User: A tyrosine on a helix stands out in this site on a thioredoxin family protein from Bacillaceae. How does my nanobody engage it?

Target: MEIINDEKELSSMIKCDSRFIYFFTPMCGTCKLAHHFLTIVERLEMIPTIYTVDLNYVKSFADKWQIKSVPCLVYVHNGEVINKLYRFESVTNVYQFIENER

Starting nanobody: QVQLVESGGGLVQPGGSLRLSCVASGFTISGYLMNWFRQAPGKEREFVAGVFSVRGRAYYADSVKGRFTVSRDDAKNTVYLQMNSLKPEDTGVYYCKRIDLDRLEYLWGQGTQVTVSS

This is the structural model for those sequences.
């Protein structure tokens, strides 16, 4: 997973193509398990790059994208939020979210 | 005994076609990610194609995209690889792989030889 903690970089990266963006905060207890699920998924064949963002560094996106809680995996296409996953539940569920959106 | 058995390999001319089958026994393939890999002599196994569910999106290595089609028939407990427009560089042993995403457990088949030669 690639780390982005700068609002300008994030804004530039999402303008075109499709992106999966994982939002977390250091104080989020459930984010450790969500991160673990993502590390397993990224080892699979043909998985697109997943970007990791500490929501504290991009607070304008929390409001703009209506990110109500963390952990949150967001699918963005050409700068627009298409879908969000809040309840990761399992590696299989995270994989199916990625498969269904891309 | 839990196993995967590949079949359908053989000798074929460049431009020809083959259909590989991977039959599972001792378990049902529902709920597992099923991948095809291949290995040329002296090289490491490389990913070819994969699919998680009957209606799911299939994924392909760039070298085979547009020429190969992976599919699965969970009722027959079988995964298929339709290989069209075969090239000499497609030569190798083709393996089926079961991936249990939640347990991180992998099962490999025995492999089936594909030889593309004029």
């Amino acid at each position: 997973m690639e780390i982005i903690n700068d609002e300008k970089e994030l804004s530039s990266m999402i303008k075109c193509d499709s992106r999966f963006i994982y939002f977390f905060t250091p104080m989020c207890g459930t984010c450790k398990l969500a991160h673990h699920f993502l590390t397993i998924v990224e080892r699979l064949e043909m998985i697109p790059t997943i970007y990791t963002v500490d929501l504290n560094y991009v607070k304008s996106f929390a409001d703009k994208w209506q990110i109500k809680s963390v952990p949150c995996l967001v699918y963005v296409h050409n700068g627009e939020v298409i879908n969000k996953l809040y309840r990761f539940e399992s590696v299989t569920n995270v994989y199916q979210f990625i498969e269904n959106e891309r | 005994q839990v196993q995967l058995v590949e079949s359908g390999g053989g000798l074929v001319q460049p431009g020809g076609s083959l259909r590989l089958s991977c039959v599972a026994s001792g378990f049902t393939i529902s709920g597992y990610l099923m991948n095809w890999f291949r290995q040329a002599p002296g090289k490491e196994r490389e990913f070819v194609a994969g699919v998680f569910s009957v209606r799911g999106r299939a994924y392909y290595a760039d070298s085979v995209k547009g020429r190969f089609t992976v599919s699965r028939d969970d009722a027959k407990n079988t995964v298929y690889l339709q290989m069209n427009s075969l090239k000499p560089e497609d030569t190798g042993v083709y393996y089926c792989k079961r991936i249990d995403l939640d347990r991180l457990e992998y099962l490999w088949g025995q492999g089936t030889q594909v030889t593309v030669s004029s």

Model: All structures and binding effects here are calculated, not measured. Numbering runs sequentially along each chain, without an antibody scheme. The tyrosine, target Y95, touches binder L33, F52 and L101. Nearby, binder F37 and F47 meet target E45, while binder R57, Y59 and D102 supply hydrogen bonds. Each design is compared with the parent, the best so far.

User: What does binder L33->I do?

Model: It underperforms in silico. L33, in CDR1, rests against target L44 and Y95, but with isoleucine the nanobody has no reliable placement. Branching nearer the backbone may fit this hydrophobic patch less well.

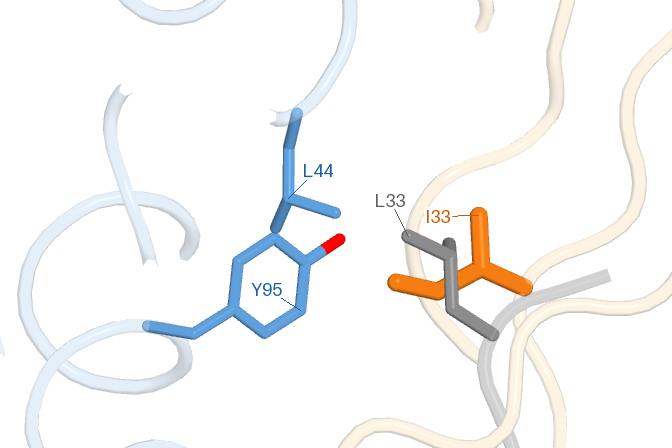
L33->I beside target L44 and Y95, with the old side chain gray, the new one orange and target residues blue. Here and below, any dashes link polar atoms that lie close in one sampled model; a bond that most other predictions lack is treated as absent in the text.

User: And L33->V, Y59->R and D102->W together?

Model: Predicted affinity decreases sharply, and the pose becomes uncertain. In the parent, binder Y59 touches target M46, E99 and R102, hydrogen-bonding to the last. Binder D102 bonds to target T92 and the backbone of V91 and T92, which tryptophan could hardly mimic. No single mutation can be blamed.

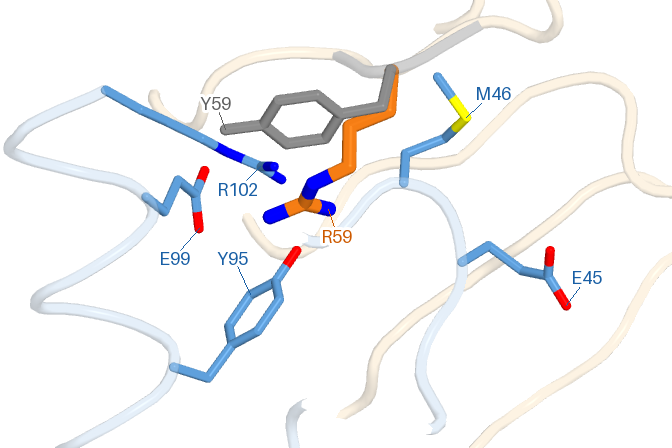
Y59->R, overlaid on the parent's pose, near target M46, E99 and R102.

User: What about F52->Q in CDR2?

Model: The calculation strongly disfavors it. Binder F52 lies against target Y95 and Q96, whereas glutamine yields no dependable complex. A flexible amide probably cannot replace the ring's broad nonpolar face.

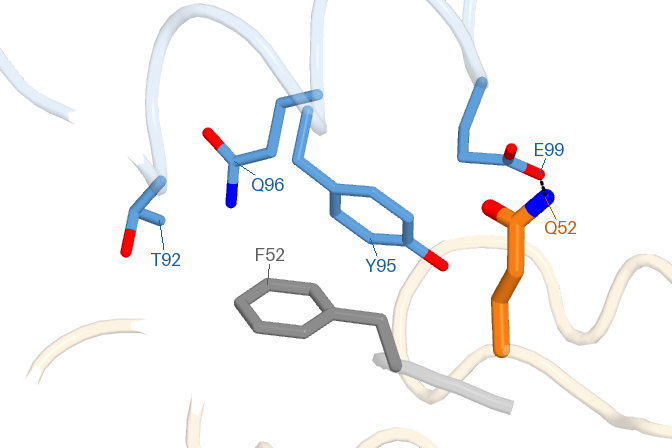
F52->Q near target Y95 and Q96.

User: Suppose I combine R57->K, Y59->I and D102->Y.

Model: That design underperforms badly in silico, with no settled pose. Binder R57 originally touches target R102 and makes backbone hydrogen bonds involving target E99 and R102. All three mutations alter hydrogen-bonding residues, so their effects are entangled.

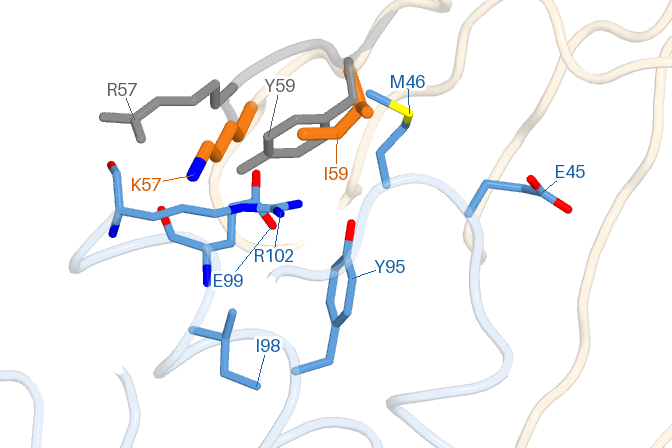
Y59->I and R57->K, superimposed on the parent's pose, near target M46, E99 and R102.

User: How does L104->Y in CDR3 fare?

Model: Predicted affinity falls steeply. Binder L104 leans on target I40, and with tyrosine no clear binding mode emerges. The ring may be too bulky beside that helix.

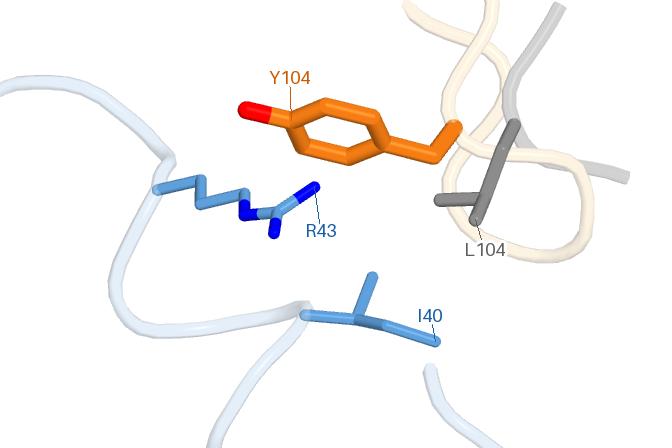
L104->Y near target I40 and R43.

User: What if R57->D reverses the charge?

Model: It is heavily disfavored by the calculation, and the placement becomes unreliable. Aspartate probably cannot reach the backbone of target R102 as arginine does, and target E99 may repel it.

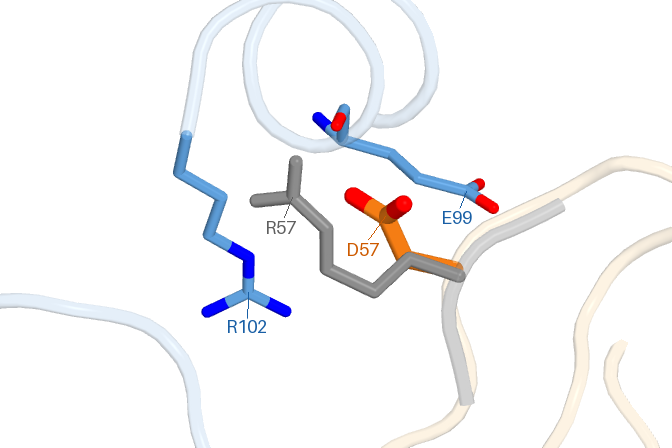
R57->D, set on the parent's pose, with target E99 and R102.

User: And S53->Y?

Model: It underperforms by a wide margin in silico. Binder S53, in CDR2, only grazes target E99, yet tyrosine leaves the pose unresolved. That faint contact explains little, though crowding is possible.

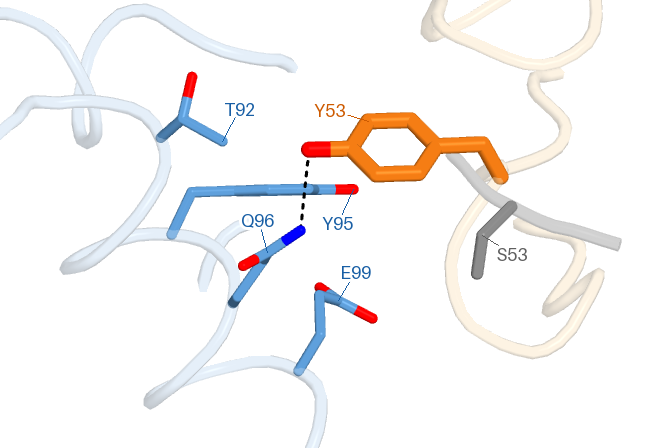
S53->Y near target Y95, Q96 and E99.

User: What happens with L101->M in CDR3?

Model: Predicted affinity increases, and this design becomes the parent. Leucine touches target L44 and Y95; methionine keeps both and adds V91 and T92. Its longer, unbranched chain seems to follow the hydrophobic surface further.

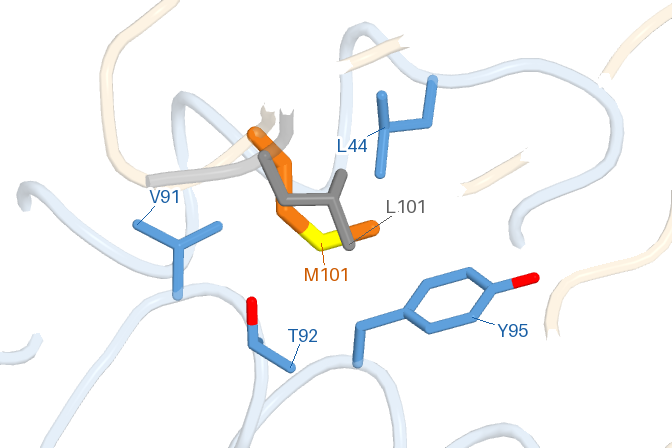
L101->M among target L44, V91, T92 and Y95.

User: How about L33->R on that parent?

Model: The calculation disfavors it strongly. Binder L33 touches target L44 in this parent, while arginine gives no trustworthy arrangement. A long, charged side chain probably suits that nonpolar spot poorly.

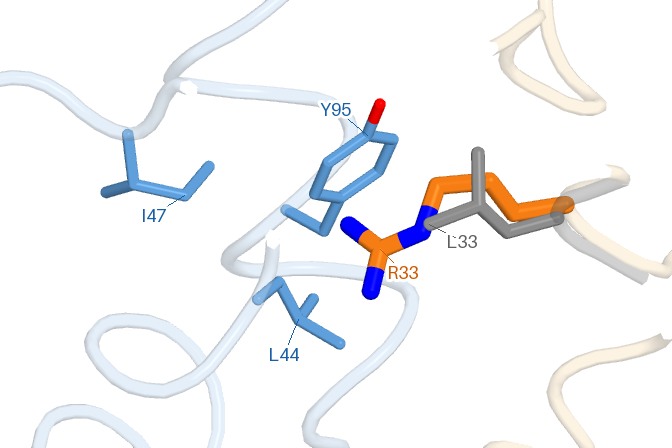
L33->R, overlaid on the parent's pose, near target L44, I47 and Y95.

User: What do V54->S, A58->S and Y59->Q do together?

Model: They outperform the parent in silico, and all are carried forward. Binder positions 54 and 58 make no lasting target contact before or after. Q59 still touches target M46 but hydrogen-bonds to target E99 instead of R102, and binder L33 regains target Y95. An amide suits a carboxylate partner, though the serines may also contribute.

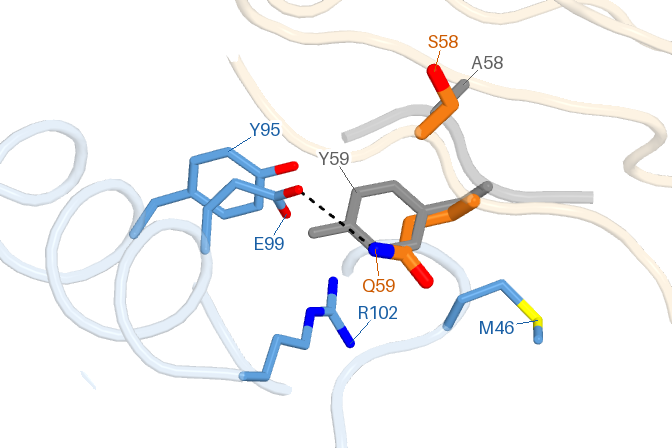
Y59->Q and A58->S near target M46, E99 and R102.

User: What about R57->K with the reversions Q59->Y and M101->L?

Model: Predicted affinity decreases greatly. Binder K57 keeps arginine's contacts with target R102 and adds a backbone hydrogen bond to target E99. Binder Y59 bonds to target R102 and the E99 backbone, while L101 lacks methionine's contact with target T92. The reversions may undo earlier gains, but the contacts hardly explain so large a drop.

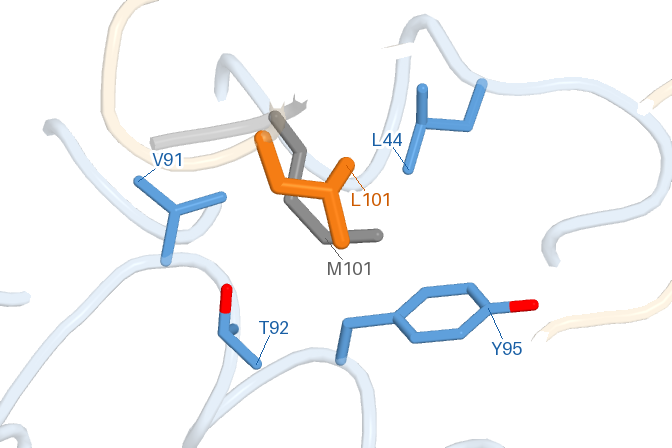
M101->L among target L44, V91, T92 and Y95.

User: And binder I99->L?

Model: It substantially underperforms in silico. Both side chains merely brush target L44, so the contacts offer no explanation. An effect on the shape of CDR3 is conceivable.

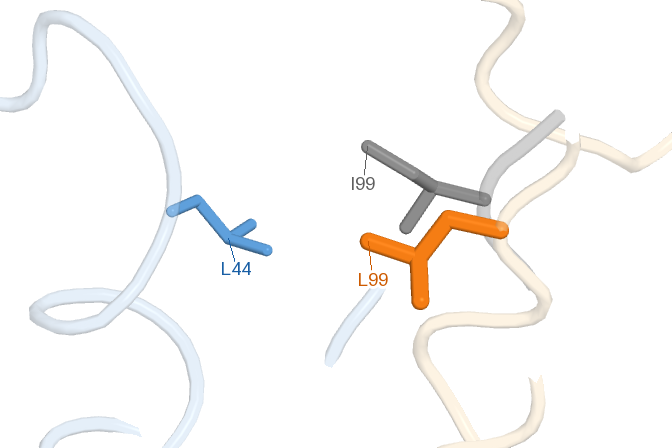
Binder I99->L beside target L44.

User: What does L104->V give?

Model: It is favored by the calculation and joins the parent. Valine touches target I40 just as leucine does. Given tyrosine's result, a smaller side chain may sit more comfortably here.

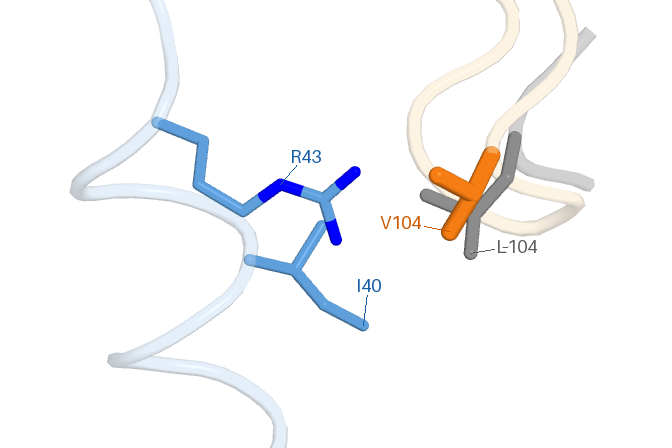
L104->V next to target I40 and R43.

User: Suppose I make L33->F, N35->S and Q59->R.

Model: Predicted affinity drops markedly, and no convincing pose remains. In the parent, binder L33 meets target L44 and Y95, binder N35 skims target E45, and binder Q59 bonds to target E99. Added bulk at 33 or repulsion between R59 and target R102 could matter, but neither is isolated.

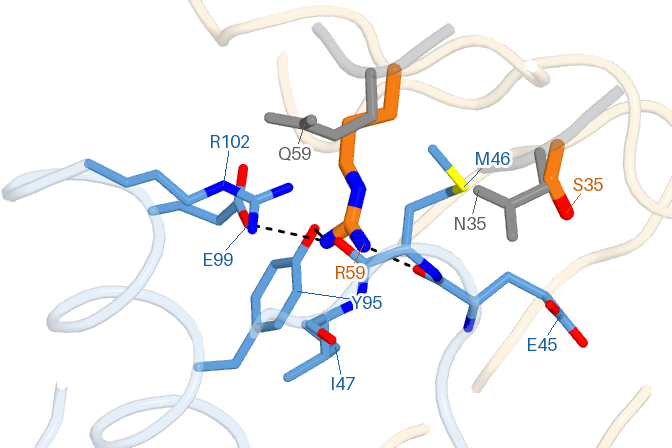
Q59->R and N35->S near target E45, M46, E99 and R102.

User: How does R57->E compare?

Model: It falls far behind the parent in silico, with an uncertain placement. Binder R57 hydrogen-bonds to the backbone of target R102. Glutamate is longer than aspartate, but neither side chain can donate that bond, and both bring negative charge near target E99.

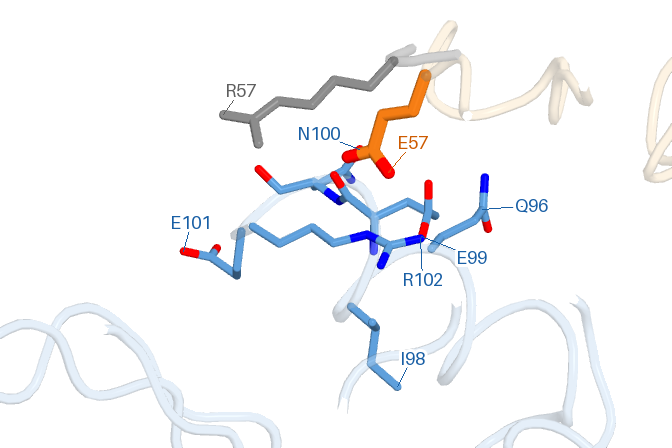
R57->E, superimposed on the parent's pose, near target E99, E101 and R102.

User: What about F52->Y, D102->N and V104->I?

Model: The combination is strongly disfavored, and the calculation finds no dependable pose. Binder F52 now lies against target T92, Y95 and Q96, where a hydroxyl may not fit. Asparagine could weaken binder D102's bonds to target V91 and T92, and isoleucine adds bulk by target I40. Their shares are unknown.

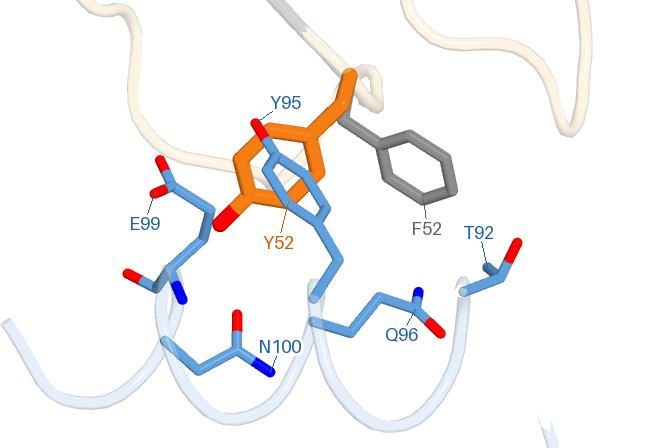
F52->Y, set on the parent's pose, near target T92, Y95 and Q96.

User: And V104->Q?

Model: Predicted affinity is essentially unchanged, so the parent keeps valine. Glutamine also touches target I40, suggesting that this position tolerates a flexible polar side chain.

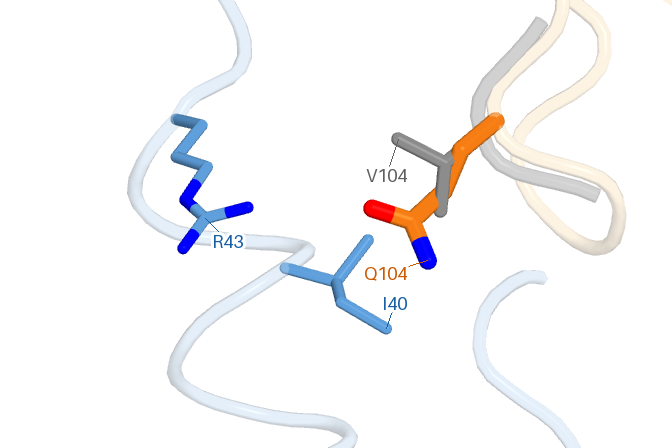
V104->Q beside target I40 and R43.

User: What happens with R57->W, D102->N and Y106->W?

Model: This design underperforms severely in silico and has no clear pose. Binder R57 and D102 provide the parent's hydrogen bonds to the backbone of target R102, V91 and T92, while binder Y106 has no consistent target contact. Disturbing those bonds is a plausible but unisolated cause.

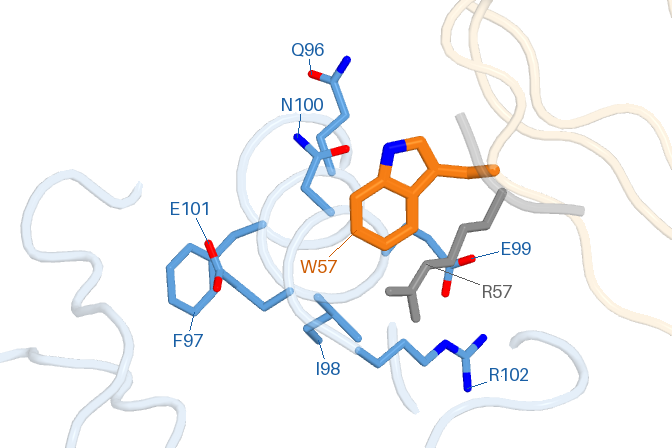
R57->W, overlaid on the parent's pose, near target E99, E101 and R102.

User: Which design is best overall?

Model: The one carrying V54->S, A58->S, Y59->Q, L101->M and L104->V. It far outperforms the start in silico, although its interface is predicted with only moderate confidence.

Final nanobody: QVQLVESGGGLVQPGGSLRLSCVASGFTISGYLMNWFRQAPGKEREFVAGVFSSRGRSQYADSVKGRFTVSRDDAKNTVYLQMNSLKPEDTGVYYCKRIDMDRVEYLWGQGTQVTVSS

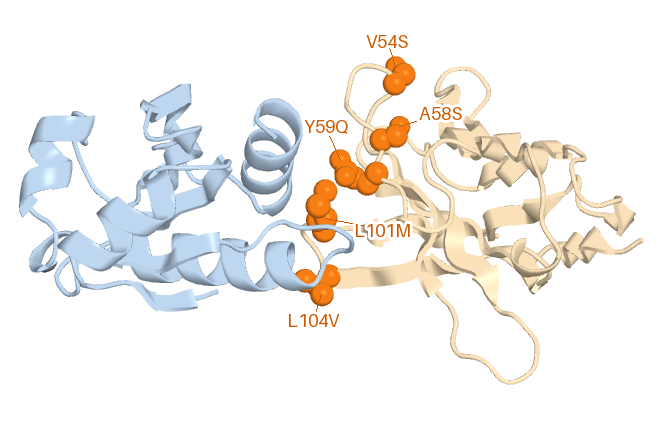
The final complex, with the target pale blue, the binder pale orange and side chains that differ from the start as orange spheres.

User: So what does this target want from a binder?

Model: The predictions favor a closely fitted hydrophobic core around target L44 and Y95: leucine at binder 33, phenylalanine at 52 and methionine at 101, which also reaches target V91 and T92. Framework F37 and F47 cover target E45, with F47 also on M46, though neither is varied here.

Around that core, they favor hydrogen bonds from binder R57 to the target R102 backbone, binder Q59 to target E99, and binder D102 to the target backbone at V91 and T92. The evidence for Q59 and D102 comes only from combined mutations. Against target I40, valine or glutamine serves at binder 104.

They argue against acidic residues at binder 57, isoleucine or arginine at 33, glutamine at 52, tyrosine at 53 or 104, and even leucine in place of binder I99.